Questions and Answers on a Minibinder for a Nocardia DUF664 Domain

How does a small protein hold a surface that is greasy in one place and charged in the next? The target, a DUF664 domain-containing protein from Nocardia, poses that problem. Its site gathers aromatic side chains, acids and arginines across helices, strands and loops, so a binder has to cover nonpolar patches while giving the charged and polar groups suitable partners.

The binder is a 64-residue helical minibinder, which meets the target mostly through its fourth helix and the loop just before it. Each trial replaces one or more binder residues in the best design so far, called the baseline, and a variant becomes the new baseline only if it is predicted to do better. All structures and outcomes here are computed, with binding judged by a model's view of the interface, and nothing has been measured.

Target sequence: MPHGARRSIVQIGWVAWSSSTHKCLWSQSVSQHLAGERETLTGVLEFHRETLARKCSGLTADQLRLRAVEPSALSLLGLVRHLTDVELGWFARIMSGADTPFAYWQADTPDGSDVDVDDADVDESLRLWHSACARSREIVAACDSLDTVGVYQRTGNRYSLRWILTHMIQEYARHNGHADLIRERIDGQTGT
Starting binder sequence: PRFLRAMARQNPQAARLYRQIVRDGDTESLEILLSGLRHAYDHGYDQFFVDEFLDWLAEFRRRR

Predicted starting complex, target first:
């Protein structure tokens, strides 16, 4: 037996590997960047959801509301609230057909609903975002394939799950770029 | 100017509502329309947000 270089891993792994055969198979499929298209798209989307959560962690309510990159009105909390409604729009409404209202979007105040965070309840905003993401995961899991079609009822436009997942990755990637700069201005934290 | 042309290509309903508002001389609704569309264009809002704003504005005008 090796003298436990990261020893822990090698020597202990002999027994653990026999008891975690599923881990080895799973690691080959998931960790190799050779995963199938569905696992790749959902995995990248999850990475971005986790990134936003990390960028919002460890901050006070005032820091989450701070418009730290003037003249932009964007804040971390505003991004969370915006992406809550984007999740509801694409997955709940279009993919699943639910008649779900937006949580924050106000059609009569299109320039204020996602940036008007001065009186927003931070804990509720974060909870609703997590809830919207959980609902989206359930909707995706219920789709038999990436070719499953969602419909935007207002126009009749049709969207594949593949397209919706790709678009959601675009939404989160752009806004995580915003979050990176906002977080850096708040407390100096960097990293993607 | 250029943002108006881009919007007409992206949302034909927005273009139609704009023409109706201008034809009617409804300056209050024009200011509301252009402000909301400019914000949505500058921030890349998904179509369903813009469409709900346009529906609200059309109803707002009808109720006056």

1. Binder residue F49, on the fourth helix, packs against the target's D85, V86, F102 and W105. How should the F49L variant be ranked against the baseline in binding the target? Below it, according to the prediction, so the baseline stays. L49 keeps F102 and W105 but loses D85 and V86, and nearby D46 lets go of the target's W90. Leucine is smaller than phenylalanine and lacks its ring, which probably leaves this pocket less well filled.

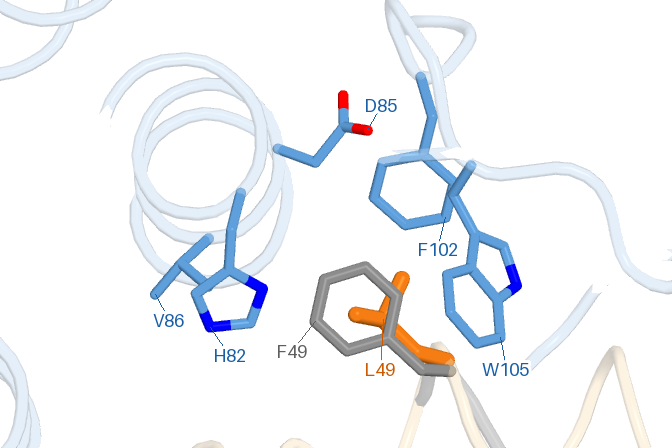
F49L close up, with the old side chain in gray, the new one in orange and the target's H82, D85, V86, F102 and W105 in blue. Dashes in these pictures mark polar contacts in a single prediction; the discussion ignores those that don't recur across predictions.

2. On the binder's third helix, H39 hydrogen-bonds to the backbone of the target's P110 and packs on P110 and D111. Is the H39F variant likely to gain or lose affinity for the target? Likely to gain, the model predicts, and H39F becomes the new baseline. F39 gives up the hydrogen bond but packs on P110, D111 and G112. A nonpolar ring probably suits this packing better than histidine's polar one.

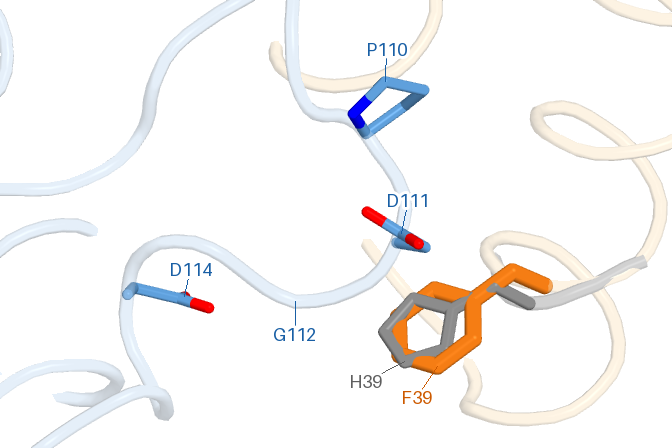
H39F beside the target's P110, D111, G112 and D114.

3. Three binder residues change together. D46, in the loop, hydrogen-bonds to the target's W90 and H167 and packs on both, though the like charge of E171 is close. F48 packs on G89, W90, I94, F102 and Y152, while E52 forms a salt bridge with R93 and packs on F102. In which direction does D46Y/F48L/E52F push binding? Steeply downward, by prediction, and the baseline is kept. The model finds no reliable placement for the new side chains, so contacts cannot say which replacement matters. One likely cost is the negative charge that had paired with R93.

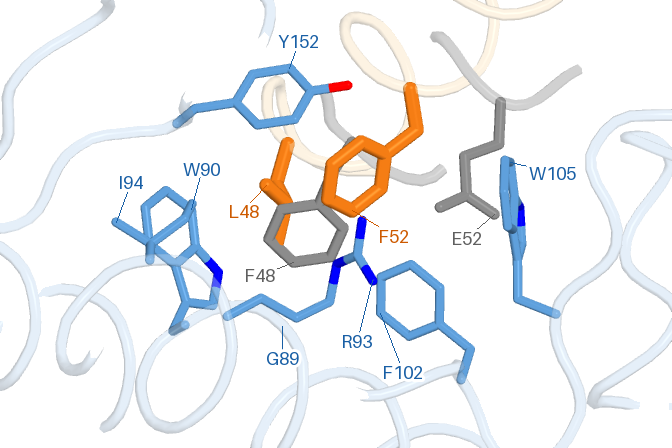
F48L and E52F near the target's G89, W90, R93, I94, F102, W105 and Y152.

4. Binder D51 hydrogen-bonds to the target's Y152, packs on Y152 and R154, and forms a salt bridge with R154. E52 pairs with R93 and packs on F102. Is D51Y/E52N a neutral change as far as binding goes? No, it is predicted to be detrimental, and the baseline is unchanged. Y51 still packs on Y152 and R154 and adds T155, while N52 now rests on W105. Elsewhere, binder Y45 loses its packing on H82 and W105 and its hydrogen bond to D114. The pair gives up two negative charges that faced arginines, a probable reason for the loss.

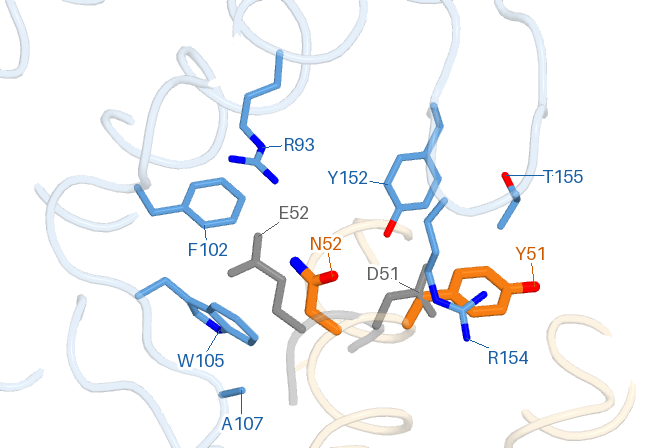
D51Y and E52N near the target's R93, F102, W105, A107, Y152, R154 and T155.

5. Two binder phenylalanines become tyrosines: F39, which packs on the target's P110, D111 and G112, and F49, which packs on D85, V86, F102 and W105. How should the F39Y/F49Y variant be ranked against the baseline? Far below it, in the model's estimate, so the baseline stands. Neither tyrosine is placed with confidence, and the two effects cannot be separated. Each replacement adds a polar hydroxyl to a ring used for packing, which may be costly.

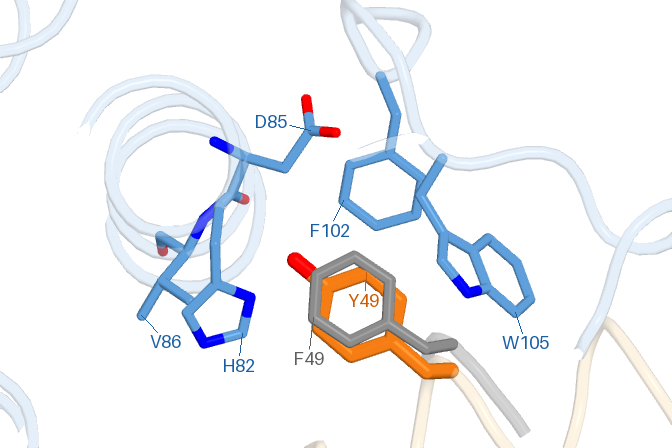
F49Y among the target's H82, D85, V86, F102 and W105.

6. Binder D51 and D55, both on the fourth helix, each form a salt bridge with the target's R154, and D51 also hydrogen-bonds to Y152. Is the D51L/D55N variant likely to gain or lose affinity? Likely to lose it, and by a wide margin, the model predicts; the baseline remains. The new side chains have no dependable pose. Both replacements remove a negative charge facing R154, so that arginine is probably left without its partners.

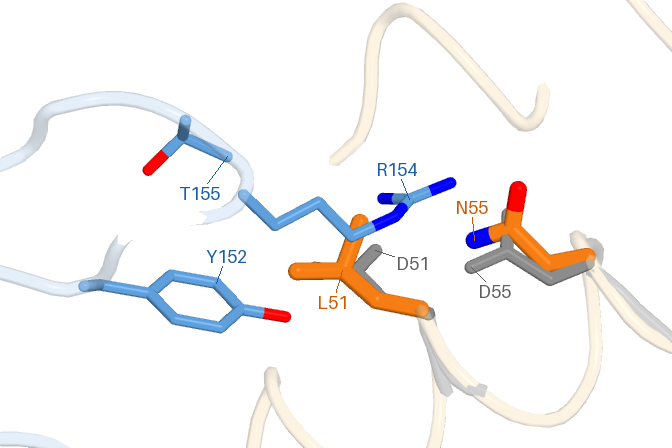
D51L and D55N laid onto the earlier design's pose, with the target's Y152, R154 and T155.

7. Here F39 gives up its packing on the target's P110, D111 and G112. Loop residue Y45, which packs on H82, W105 and D114 and hydrogen-bonds to D114, changes too, as does D51, the partner of Y152 and R154. In which direction does F39L/Y45I/D51E push binding? Sharply downward, by prediction, and the baseline is retained. The model is unsure where all three new side chains sit, so the blame cannot be divided. Isoleucine has no polar group with which to replace tyrosine's hydrogen bond to D114, which may be part of the cost.

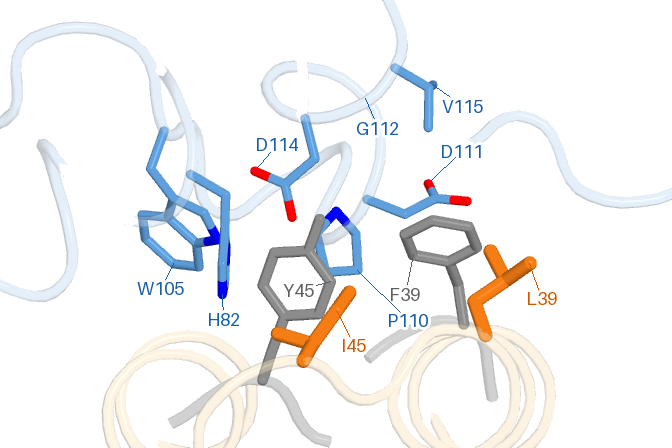
Y45I and F39L near the target's H82, W105, P110, D111, G112, D114 and V115.

8. Binder H43, on the third helix, touches the target only through its backbone, which hydrogen-bonds to R174. Q47, at the start of the fourth helix, packs on Y152 alone. Is H43Y/Q47F a neutral change? No, it is predicted to be beneficial, and both replacements enter the baseline. Y43 keeps the backbone bond, adds a side-chain hydrogen bond to the backbone of A73 and packs on L74. F47 now packs on W90, I94, Y152 and Y159, though F39 loses P110. A nonpolar ring probably suits that largely aromatic patch, but the gain belongs to the pair.

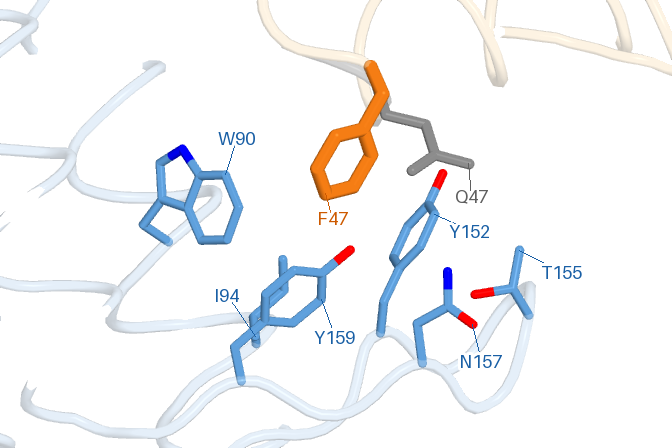
Q47F near the target's W90, I94, Y152, T155, N157 and Y159.

9. Binder E31 and D42, both on the third helix, have no steady contact with the target. How should the E31R/D42V variant be ranked against the baseline? Level with it, the model estimates, so the baseline is not replaced. R31 and V42 make no steady contact either. That fits the result, since these changes in charge probably fall too far from the target to matter much.

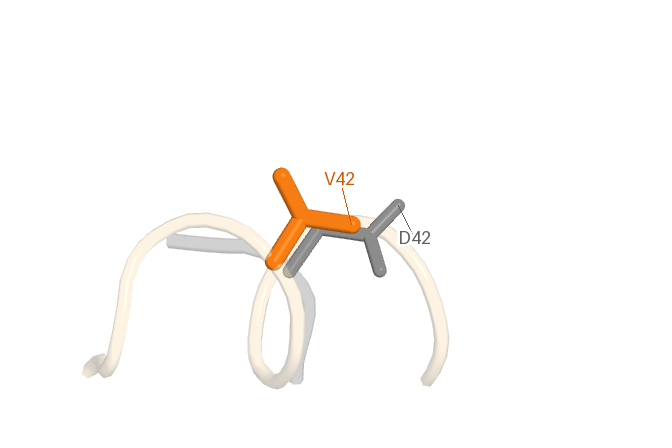
D42V on the binder, with no target residue close enough to be drawn.

10. In the current baseline, binder F39 packs on the target's D111 and G112, D51 hydrogen-bonds to Y152, and D51 and D55 both pair with R154. Is the F39Y/D51N/D55N variant likely to gain or lose affinity? Likely to lose a great deal, according to the prediction, and the baseline holds. No trustworthy pose emerges for the replaced residues. Asparagine is close to aspartate in size but carries no charge, so losing both salt bridges to R154 is a plausible cause, though F39Y changes as well.

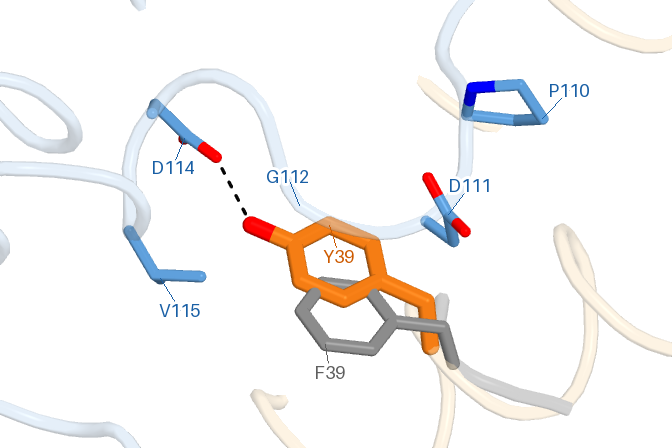
F39Y near the target's P110, D111, G112, D114 and V115.

11. Now one loop residue changes alone. Binder D46 hydrogen-bonds to the target's W90 and H167 and packs on W90, with the acid E171 nearby. In which direction does D46Y push binding? Far downward, in the model's view, and the baseline stays. Y46 has no settled position, so its contacts are unknown. Tyrosine is much bulkier than aspartate and uncharged, and probably cannot take over its role, even with the like charge near E171 removed. The same replacement was part of trial 3 and may explain much of that loss.

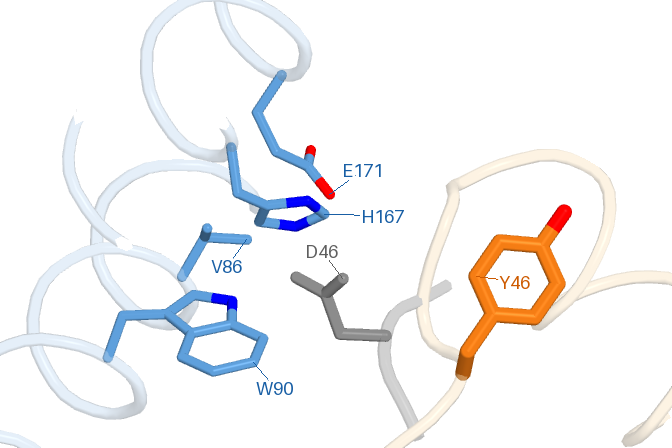
D46Y near the target's V86, W90, H167 and E171.

12. Binder F39 packs on the target's D111 and G112, while D51 bonds to Y152 and pairs with R154. Is F39Y/D51Y a neutral change as far as binding goes? No, it is predicted to be detrimental, and the baseline is not updated. Y39 keeps the same two contacts. Y51 packs on Y152, R154 and T155 but has neither the hydrogen bond nor the salt bridge, and Y43 loses its bond to the backbone of A73. The missing charge opposite R154 is the likelier cause, though the pair is not separated.

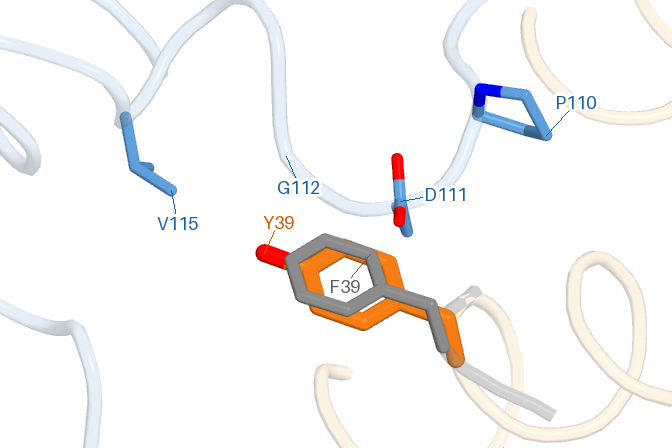
F39Y near the target's P110, D111, G112 and V115.

13. Binder F49 packs on the target's D85, V86, F102 and W105, and F53, one turn along the helix, packs on P110. How should the F49Y/F53W variant be ranked against the baseline? Far below it, by prediction, so the baseline is untouched. Neither new side chain is confidently placed. Both are larger than phenylalanine and bring a polar group, and perhaps the site accommodates that poorly, but the trial cannot say which one does the harm.

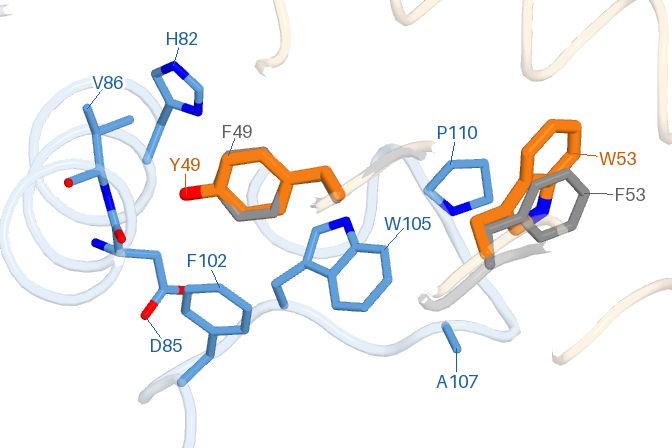
F49Y and F53W near the target's H82, D85, V86, F102, W105, A107 and P110.

14. Binder F39 packs on the target's D111 and G112, D46 bonds to W90 and H167, and F47 packs on W90, I94, Y152 and Y159. Is the F39L/D46E/F47S variant likely to gain or lose affinity? Likely to lose much of it, the model predicts, and the baseline continues. L39 keeps only D111. E46 retains both hydrogen bonds and packs on V86, W90 and H167, still close to E171. S47 has only marginal contact with Y152. Serine is small and polar, so it probably leaves the aromatic patch uncovered, though the other two changes may contribute.

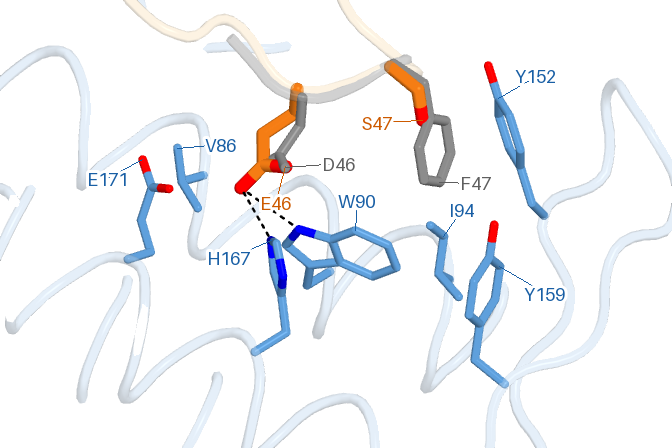
D46E and F47S near the target's V86, W90, I94, Y152, Y159, H167 and E171.

15. Binder E31 has no steady contact, F47 covers the target's W90, I94, Y152 and Y159, and W56, late in the fourth helix, packs on A107 and D108. In which direction does E31R/F47E/W56Y push binding? Downward, in the prediction, and the baseline is kept. R31 still touches nothing steadily, and Y56 keeps both of tryptophan's contacts. E47 hydrogen-bonds to Y159 but packs only on Y152. A charged side chain is probably a poor cover for this patch, although some contacts elsewhere shift too.

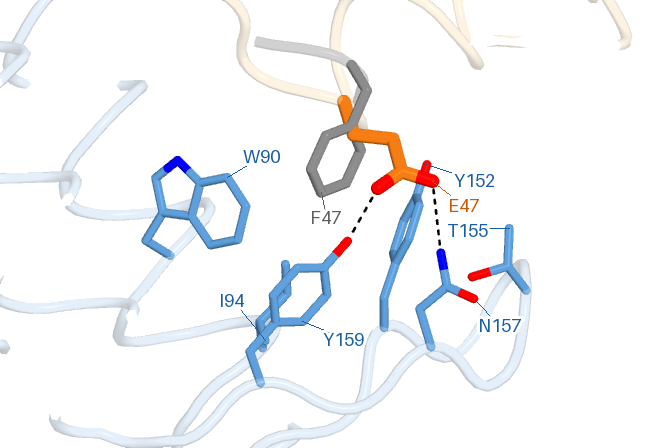
F47E near the target's W90, I94, Y152, T155, N157 and Y159.

16. The pair from trial 12 returns with a third change, at binder F49, which packs on the target's D85, V86, F102 and W105. Is F39Y/F49Q/D51Y a neutral change? No, it is predicted to be strongly detrimental, and the baseline stays in place. None of the three side chains has a reliable pose. The same baseline lost less with F39Y/D51Y alone, so F49Q appears to add to the damage, probably because glutamine is polar and has no ring.

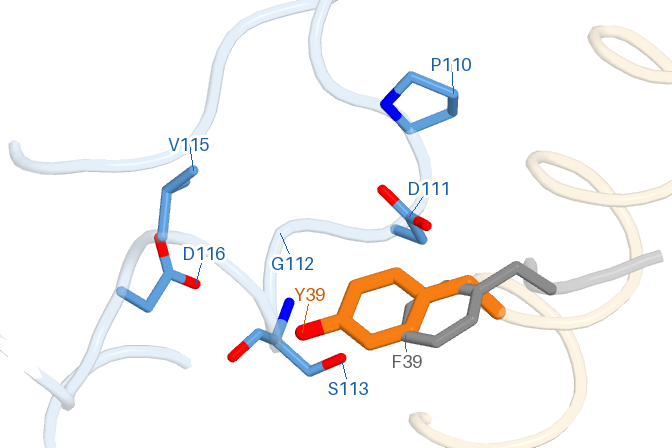
F39Y near the target's P110, D111, G112, S113, V115 and D116.

17. Binder A8, Q20 and D42 lie on the first, second and third helices, and none has a steady contact with the target. How should the A8L/Q20E/D42V variant be ranked against the baseline? Above it, the model predicts, and all three replacements are carried forward. The new residues make no steady contact either, so the interface does not explain the gain. D42V also appeared in trial 9, where the outcome was level, and credit cannot be assigned within the trio.

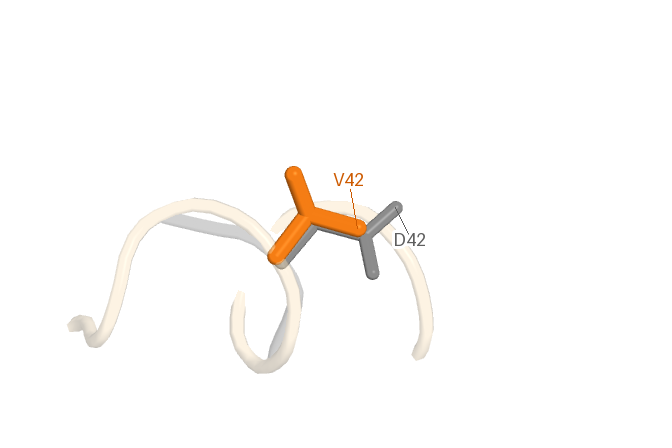
D42V on the binder, with no target residue close enough to be drawn.

The best design is therefore the one from trial 17, carrying A8L, Q20E, H39F, D42V, H43Y and Q47F. It is predicted to bind far better than the starting design.

Final binder sequence: PRFLRAMLRQNPQAARLYREIVRDGDTESLEILLSGLRFAYVYGYDFFFVDEFLDWLAEFRRRR

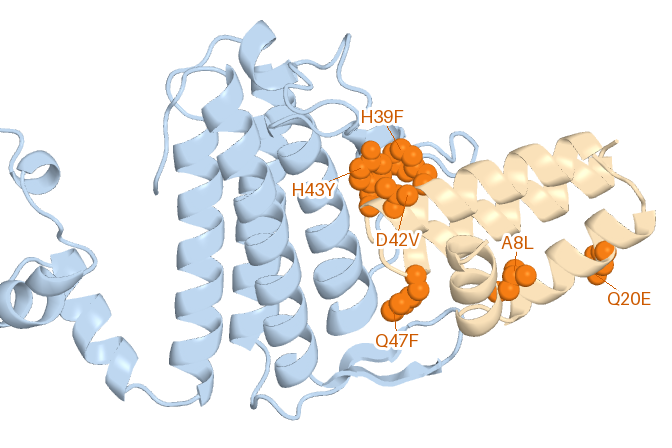
The whole final complex, with the target in pale blue, the binder in pale orange and the side chains that differ from the start as orange spheres.

What does this target want from a binder? The predictions favor a nonpolar aromatic face flanked by well-placed acids. At position 49, phenylalanine is favored over leucine, the one replacement tested there alone, and variants with tyrosine or glutamine also fare worse. At 47, phenylalanine arrives in a winning pair, covering the target's W90, I94, Y152 and Y159, and variants with serine or glutamate there lose ground. At 39, phenylalanine beats histidine outright; tyrosine and leucine appear only in losing combinations, so their own effects remain open. Tyrosine at 43 came in with F47 and shares its credit.

The acids deserve equal care. Aspartate at 46, near W90 and H167, should not become tyrosine, which is predicted to be very costly by itself. Aspartates at 51 and 55 face R154, and glutamate at 52 faces R93; every variant that alters them does worse, but always with other changes present. Even D51E, which keeps the charge, sits in a losing trio. The predictions therefore advise against removing these charges, against putting polar or small side chains where phenylalanines pack, and against changing many contact residues at once. Positions away from the interface are freer to vary and may still help, for reasons the contacts do not show.